# Substitution analysis of a nanobody designed against a PqqD family chaperone

The target is the HPr-rel-A system PqqD family peptide chaperone from Undibacterium.

Target sequence: MSHIIKKNPPLSPLWSLASPAQLCIRVWEDDETAVVYDARSGDTHLIEPLGLAILSLLRDEPHNIASINLQLTSLYAPEDHVSIFDLIPTVLRDMHDVGLIVEIPA

Starting nanobody (numbered sequentially, not by an antibody scheme): QVKLEESGGGLVQAGGSLRLSCAASGSTLGILMTGWFRQAPGKEREFVADILSIGSSTYYADSVKGRFTIYRDNYKNTVYLQMNSLKPEDTAVYYCNAFDIEEFRNYWGQGTQVTVSS

Backbone model:
């Protein structure tokens, strides 16, 4: 006879910079362009504003989506929160696909 | 729109210390990071340090690590650069910079001169 054990929901995955010492975030003063230089590959990635905010948070420590949303509320007006937060999963996937961030297993 | 006002520059002997201040006024909504750049005569402006407006992350150029400390007082809307163990090669005009993530735009202060004599 099987029984069902109630458990807390699993924690959201943590995101981390793939290689913090080798990813160099720059905002060019002349062009107002944000880039990440990846010393592992020599590649330069143009970074959209939301991606830059997320990568900057990850310089400090890993975050899950809930903590990213919480931290970003102070940067955006409340009327923008829904639209910005709806984009975060896509931005994370895009940065993961190009090797800038990794998921830390639970 | 944010406005930045630097202060604290001056003349100091090598090995000495100075603290620069960057006071922000106006709207700081959207400011992701605030920091310092410097420009010596005949050279290009170079990054010195920055601090996020969210969290506590700081970042330093290799040439100043261990000697300079950036920190923030949120009550005063002021970012400080504590410069210790100053060397003549630290002589430059120091500029406060703030980056607005919503506008995707840099703001600059007027600059403050730091001169380190041997």
């Amino acid at each position: 006879m099987s029984h069902i054990i109630k458990k807390n929901p699993p924690l959201s995955p943590l995101w981390s910079l793939a290689s913090p010492a080798q990813l160099c975030i720059r905002v060019w003063e002349d062009d107002e362009t944000a880039v990440v230089y990846d010393a592992r590959s020599g590649d330069t990635h143009l970074i959209e504003p939301l991606g830059l905010a997320i990568l900057s948070l990850l310089r400090d420590e890993p975050h899950n989506i809930a903590s990213i949303n919480l931290q970003l509320t102070s940067l955006y007006a409340p009327e923008d929160h829904v639209s910005i937060f709806d984009l975060i999963p896509t931005v994370l996937r895009d940065m993961h696909d190009v090797g800038l961030i990794v998921e830390i297993p639970a | 729109q944010v406005k930045l006002e630097e202060s604290g520059g001056g003349l100091v002997q090598a090995g000495g210390s100075l603290r620069l201040s960057c006071a922000a006024s106006g709207s700081t909504l959207g400011i992701l990071m605030t920091g310092w750049f410097r420009q010596a005569p005949g050279k290009e402006r170079e990054f010195v340090a920055d601090i996020l407006s969210i969290g506590s992350s700081t970042y330093y150029a290799d040439s100043v690590k261990g000697r300079f400390t950036i920190y923030r007082d949120n009550y005063k809307n002021t970012v400080y650069l504590q410069m210790n163990s100053l060397k003549p090669e630290d002589t430059a005009v120091y500029y406060c910079n703030a980056f607005d993530i919503e506008e995707f735009r840099n703001y600059w202060g007027q600059g403050t001169q730091v001169t380190v004599s041997s």

All structures and effects on binding are computed predictions, and none has been measured.

## Variant 1

The binder carrying D50→S/S53→G/S57→H in CDR2 and N106→A in CDR3 ranks far lower than the starting design, which remains the incumbent. Originally, binder D50 forms a salt bridge with target R59, and S57 hydrogen-bonds to that arginine while resting against target D60. Binder S53 and N106 only graze the surface. The variant cannot be placed reliably. Losing the charge opposite R59 may contribute, but no substitution is tested alone.

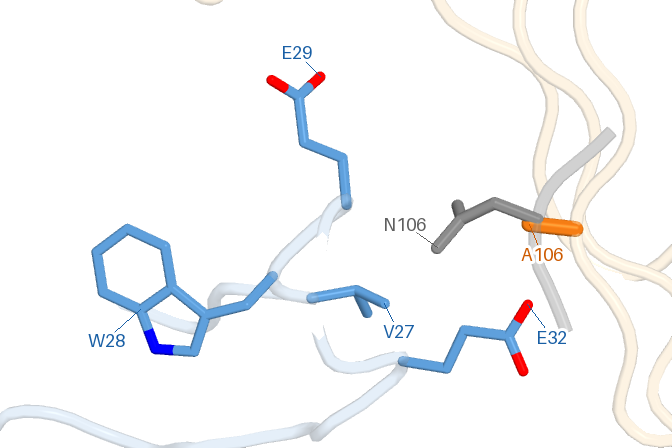
N106→A laid onto the earlier pose, with the old side chain gray, the new one orange and target V27, W28, E29 and E32 blue. Dashes in these pictures mark polar contacts in a single prediction; the text counts only contacts that most of the models share.

## Variant 2

F99→L, in CDR3, is predicted to improve binding and is carried forward. Phenylalanine contacts target V27 and L52, whereas leucine reaches only V27. Elsewhere, binder F104 gains contact with target L52, and binder I54 with target Q71. The smaller hydrophobic side chain may let the loops settle more closely.

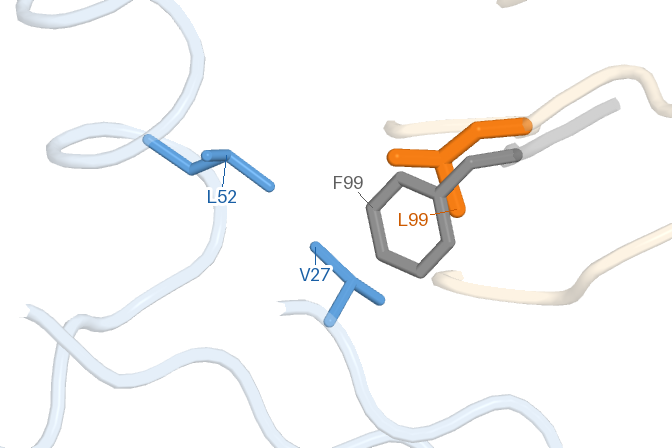
F99→L beside target V27 and L52.

## Variant 3

With I31→L/L32→V/S53→I/S57→M in CDR1 and CDR2, the modelled interaction gets much weaker, and the incumbent stays. Binder L32 had packed against L52 and A53 of a target helix, and S57 against target D60, while I31 and S53 had only skimmed target L75. No dependable pose emerges. Valine may be too short to reach the helix, although the other substitutions could also be responsible.

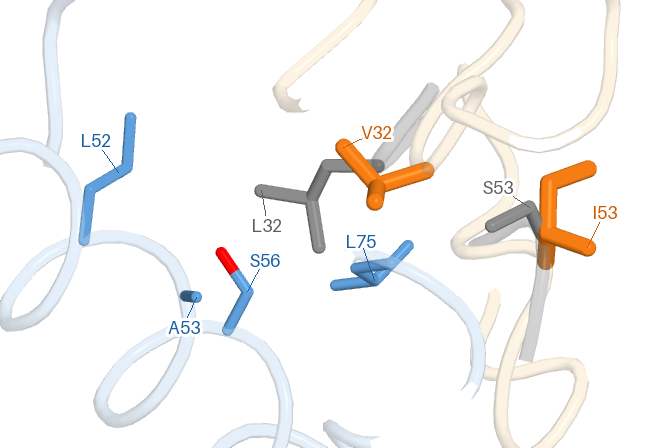
L32→V/S53→I laid onto the earlier pose, near target L52, A53, S56 and L75.

## Variant 4

Y59→W/L99→F/E102→H/N106→S, spanning CDR2 and CDR3, gives a better predicted binder and a new incumbent. Binder W59 packs against target R59, which tyrosine hardly reached, and the restored F99 contacts target E29 and L52 as well as V27. Binder H102 removes a negative charge near target D80, lies against target Y76 and hydrogen-bonds to the L75 backbone. Binder S106 replaces glancing contacts with backbone and side-chain hydrogen bonds to target E29.

Relieved repulsion, added packing and new hydrogen bonds are all plausible contributors. Because they arrive together, the result does not show that phenylalanine is preferable at position 99.

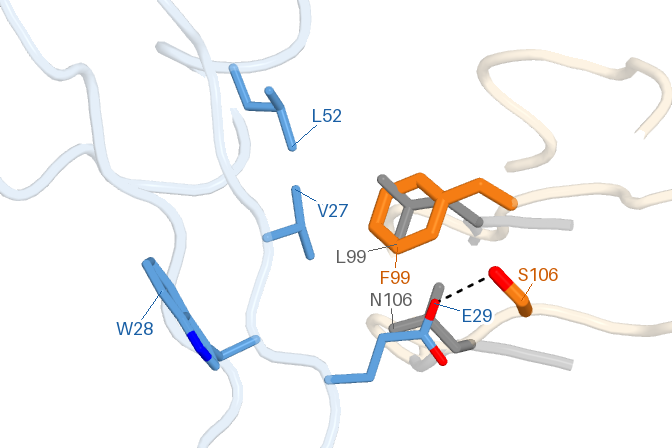
L99→F/N106→S with target V27, W28, E29 and L52.

## Variant 5

The single CDR1 substitution L32→S is predicted to impair binding severely and is not kept. Leucine covers target L52 and A53, whereas the serine variant has no well-defined binding pose. A small polar side chain probably cannot replace the hydrophobic packing on this helix.

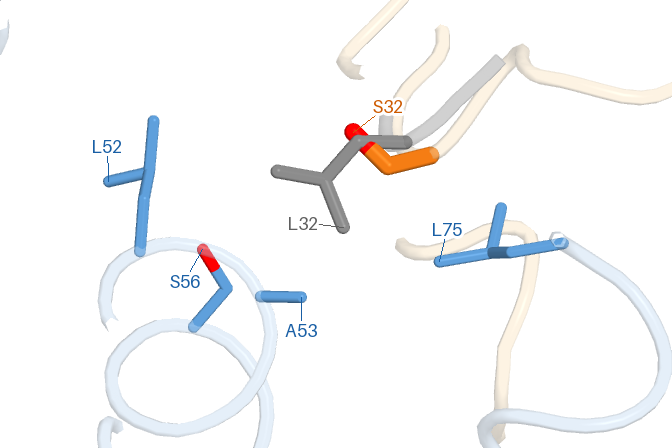
L32→S near target L52, A53, S56 and L75.

## Variant 6

At the same position, L32→Y ranks far lower, leaving leucine in place. Tyrosine hydrogen-bonds to the backbone of target A53 and touches target A53, S56 and L75, but gives up target L52. Additional contacts therefore need not mean a better fit. Together with the serine result, this suggests a site suited to a medium-sized nonpolar side chain.

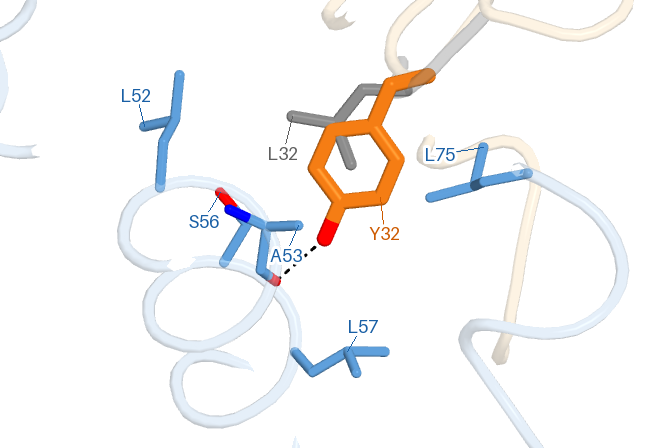
L32→Y with target L52, A53, S56, L57 and L75.

## Variant 7

With S57→G in CDR2, the nanobody is predicted to bind more tightly and becomes the incumbent. Serine merely rests against target D60, whereas glycine forms a backbone hydrogen bond to it. Binder S56 also gains a hydrogen bond to D60, and binder W59 now packs against it. Removing the side chain may let the loop close around the aspartate.

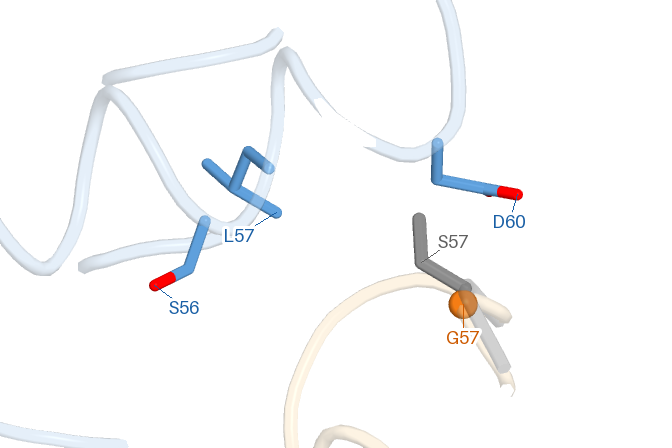
S57→G beside target S56, L57 and D60.

## Variant 8

L29→H/L32→Y/L52→N/S106→Q alters all three CDRs and yields a far poorer predicted binder, which is discarded. In the incumbent, binder L29 contacts target L75, Y76 and A77, binder L32 contacts target A53, and binder L52 contacts target S56 and L57. Binder S106 hydrogen-bonds to target E29. The variant's pose is uncertain. L32→Y was already damaging alone, and making the other two leucines polar may add to the cost.

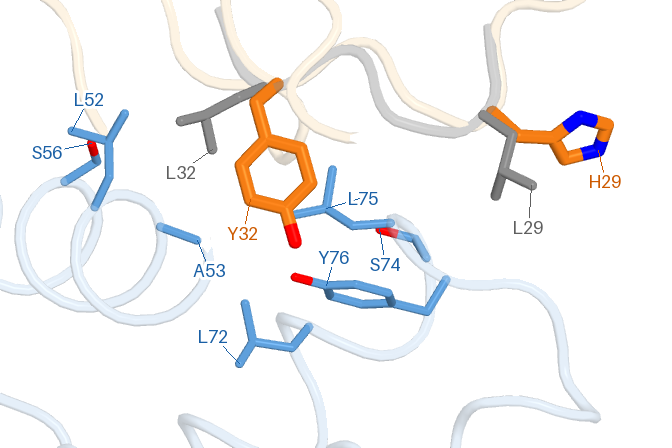
L29→H/L32→Y laid onto the earlier pose, with target residues including L52, A53, L75 and Y76.

## Variant 9

The modelled interaction becomes far weaker with L32→I/I101→W/H102→N/R105→P in CDR1 and CDR3, so the incumbent is retained. Binder L32 had met target A53, I101 had covered target P49, L52 and A53, and H102 had engaged target L75 and Y76. Binder R105 had only brushed target E29. Tryptophan may crowd the helix and proline may distort CDR3, but without a reliable pose the cause is unresolved.

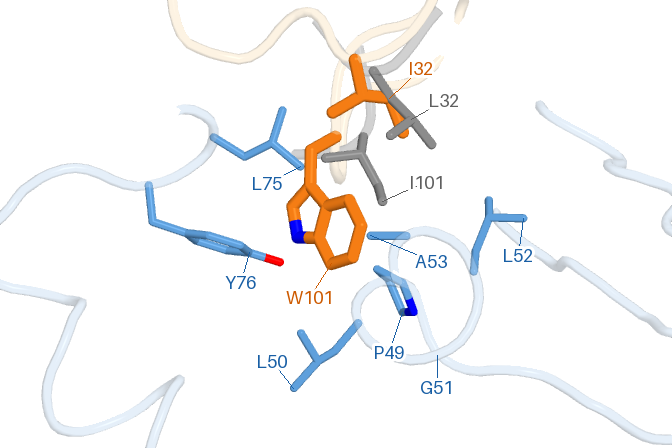
L32→I/I101→W laid onto the earlier pose, with target residues including P49, L52, A53 and L75.

## Variant 10

D50→E/S53→M/D100→N/F104→W, in CDR2 and CDR3, ranks higher, and all four substitutions are carried forward. Binder D50 no longer has a stable contact in the incumbent, and the longer glutamate restores the salt bridge with target R59. Binder W104 keeps the phenylalanine's contacts with target V27, E32, T33, A34, P49 and L52. It adds target E29 and a hydrogen bond to the W28 backbone, presumably through its indole NH.

Neither position 53 nor 100 of the binder engages the target consistently, before or after. Binder L32 regains target L52 while F99 loses it, and binder L29 loses target L75. E50 and W104 are the likeliest contributors, though neither is isolated.

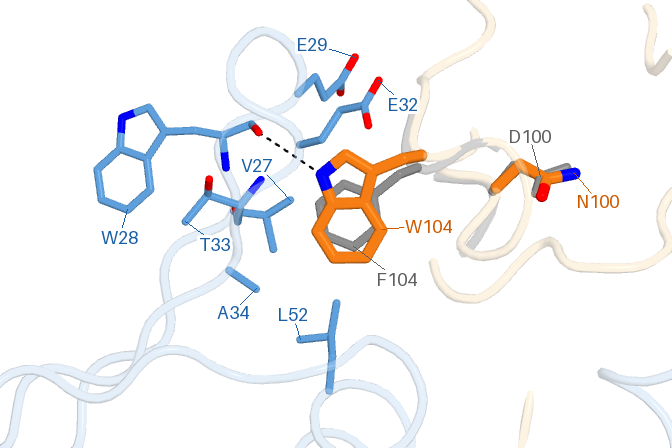
D100→N/F104→W with target V27, W28, E29, E32, T33, A34 and L52.

## Variant 11

S106→D, in CDR3, is predicted to impair binding and is not adopted. The backbone hydrogen bond to target E29 survives, but the side-chain bond is lost, as is the packing of binder F99 on E29. Aspartate places a negative charge beside the glutamate, so repulsion probably replaces the favorable hydroxyl interaction.

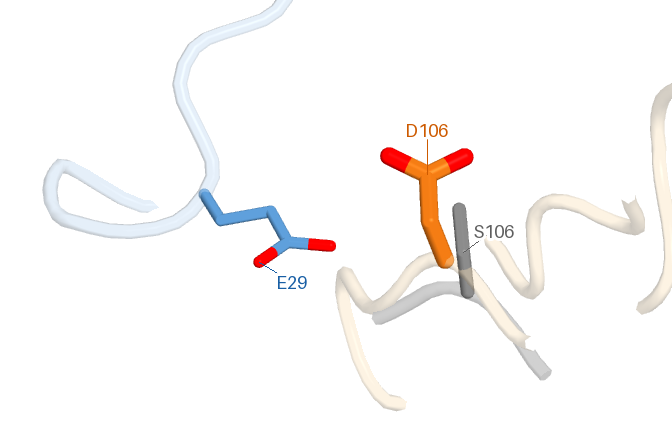
S106→D beside target E29.

## Variant 12

The CDR2 reversion G57→S gives a poorer predicted binder, so glycine stays. The backbone hydrogen bond to target D60 gives way to simple packing, and binder S56 and W59 lose their interactions with D60. This mirrors variant 7 and supports the idea that glycine helps position its neighbors.

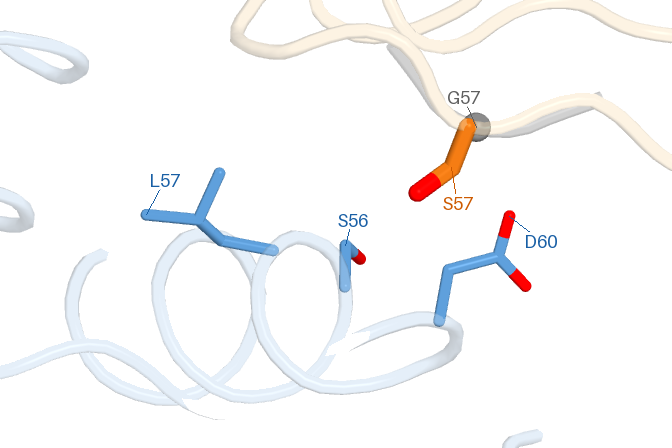
G57→S with target S56, L57 and D60.

## Variant 13

A nanobody with L52→Y in CDR2 is predicted to bind far more weakly, and the incumbent stands. Tyrosine keeps contact with target S56 and hydrogen-bonds to target R59, but loses leucine's packing on target L57. Binder I54 also separates from target Q71, and binder W59 from target D60. The larger ring appears to disturb the seating of CDR2 more than its hydrogen bond can offset.

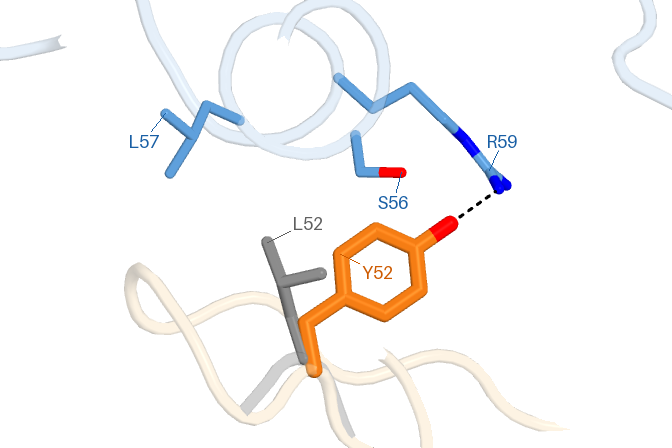
Binder L52→Y near target S56, L57 and R59.

## Variant 14

G30→H/L52→F/S56→N/W104→F, across all three CDRs, ranks much lower and is dropped. Where glycine scarcely touched target L75, H30 bonds to its backbone and packs against target Y76, but binder H102 loses those same interactions. Binder F52 trades target L57 for R59, and N56 bonds to target D60 through the backbone instead of the side chain. Binder F104 lacks tryptophan's contacts with target W28 and E29. Variant 13 makes the aromatic ring at position 52 a suspect, though the effects cannot be separated.

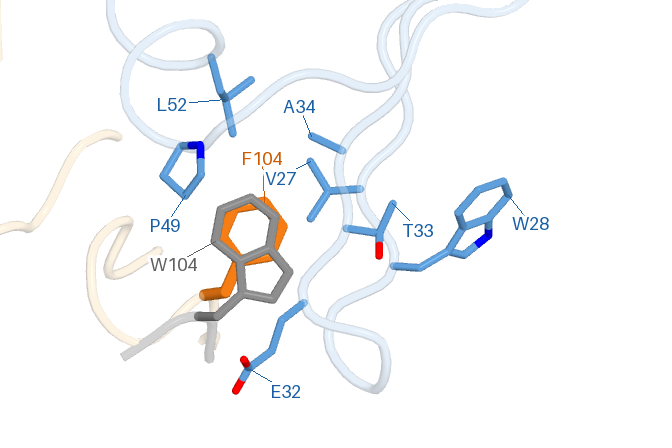
W104→F with target V27, W28, E32, T33, A34, P49 and L52.

## Variant 15

Introducing L29→N/G30→H/W59→Y/H102→K across the CDRs greatly weakens the modelled interaction, and the incumbent is unchanged. Binder N29 loses leucine's packing on target Y76 and A77, and Y59 retains target R59 but not D60. Binder H30 again takes up the L75 and Y76 contacts formerly made by H102, while K102 only just reaches target D80. The new histidine apparently relocates existing interactions without making up for the lost packing.

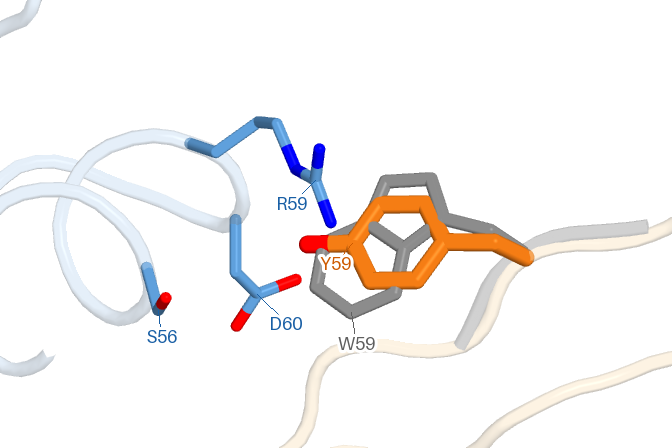
W59→Y beside target S56, R59 and D60.

## Variant 16

L29→Y/F99→P/I101→Y/S106→N, in CDR1 and CDR3, produces a much poorer predicted binder and is not kept. Binder L29 had contacted target Y76 and A77, and F99 target V27 and E29. Binder I101 had sat among target P49, L52, A53 and L75, and S106 had bonded to target E29. No trustworthy pose is obtained, so a backbone constrained by proline and crowding at position 101 remain conjectures.

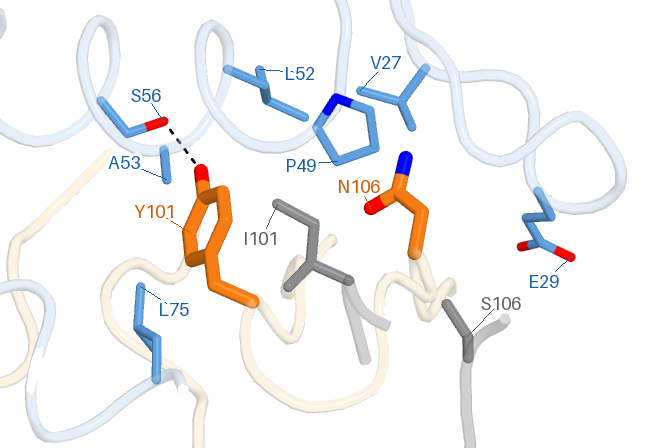
I101→Y/S106→N laid onto the earlier pose, with target residues including E29, P49, L52, A53 and L75.

## Final design

Variant 10 is the best overall and ranks far higher than the starting design, with a confidently predicted interface. It carries D50→E/S53→M/S57→G/Y59→W/D100→N/E102→H/F104→W/N106→S.

Final sequence: QVKLEESGGGLVQAGGSLRLSCAASGSTLGILMTGWFRQAPGKEREFVAEILMIGSGTWYADSVKGRFTIYRDNYKNTVYLQMNSLKPEDTAVYYCNAFNIHEWRSYWGQGTQVTVSS

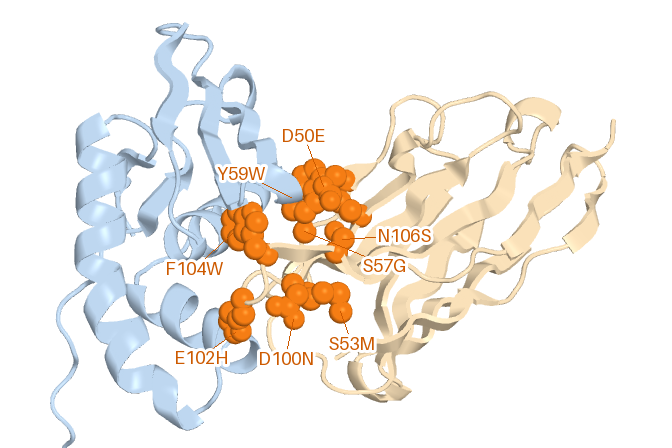
The final complex, with the target pale blue, the binder pale orange and side chains that differ from the start as orange spheres.

## What the target wants from a binder

The predictions favor medium-sized aliphatic side chains against the target helices, supplied by binder L32, L52, I54 and I101. The evidence is most direct for the two leucines. Binder L29 and H102 cover the loop around target Y76. Over the target strands, the favored design places a large aromatic hydrogen-bond donor at position 104 and a hydrophobic residue, phenylalanine or leucine, at 99.

Around this core, binder E50 pairs with target R59, while G57 appears to let binder S56 and W59 engage target D60. A small neutral donor, S106, suits target E29. Support for E50, W59, H102 and W104 comes only from combined substitutions, and M53 and N100 have no evident interface role.

The predictions disfavor serine or tyrosine at binder position 32, an aromatic ring at 52, serine in place of glycine at 57, and a negative charge at 106 or possibly 102. In these models, a new hydrogen bond does not compensate for disturbed leucine packing.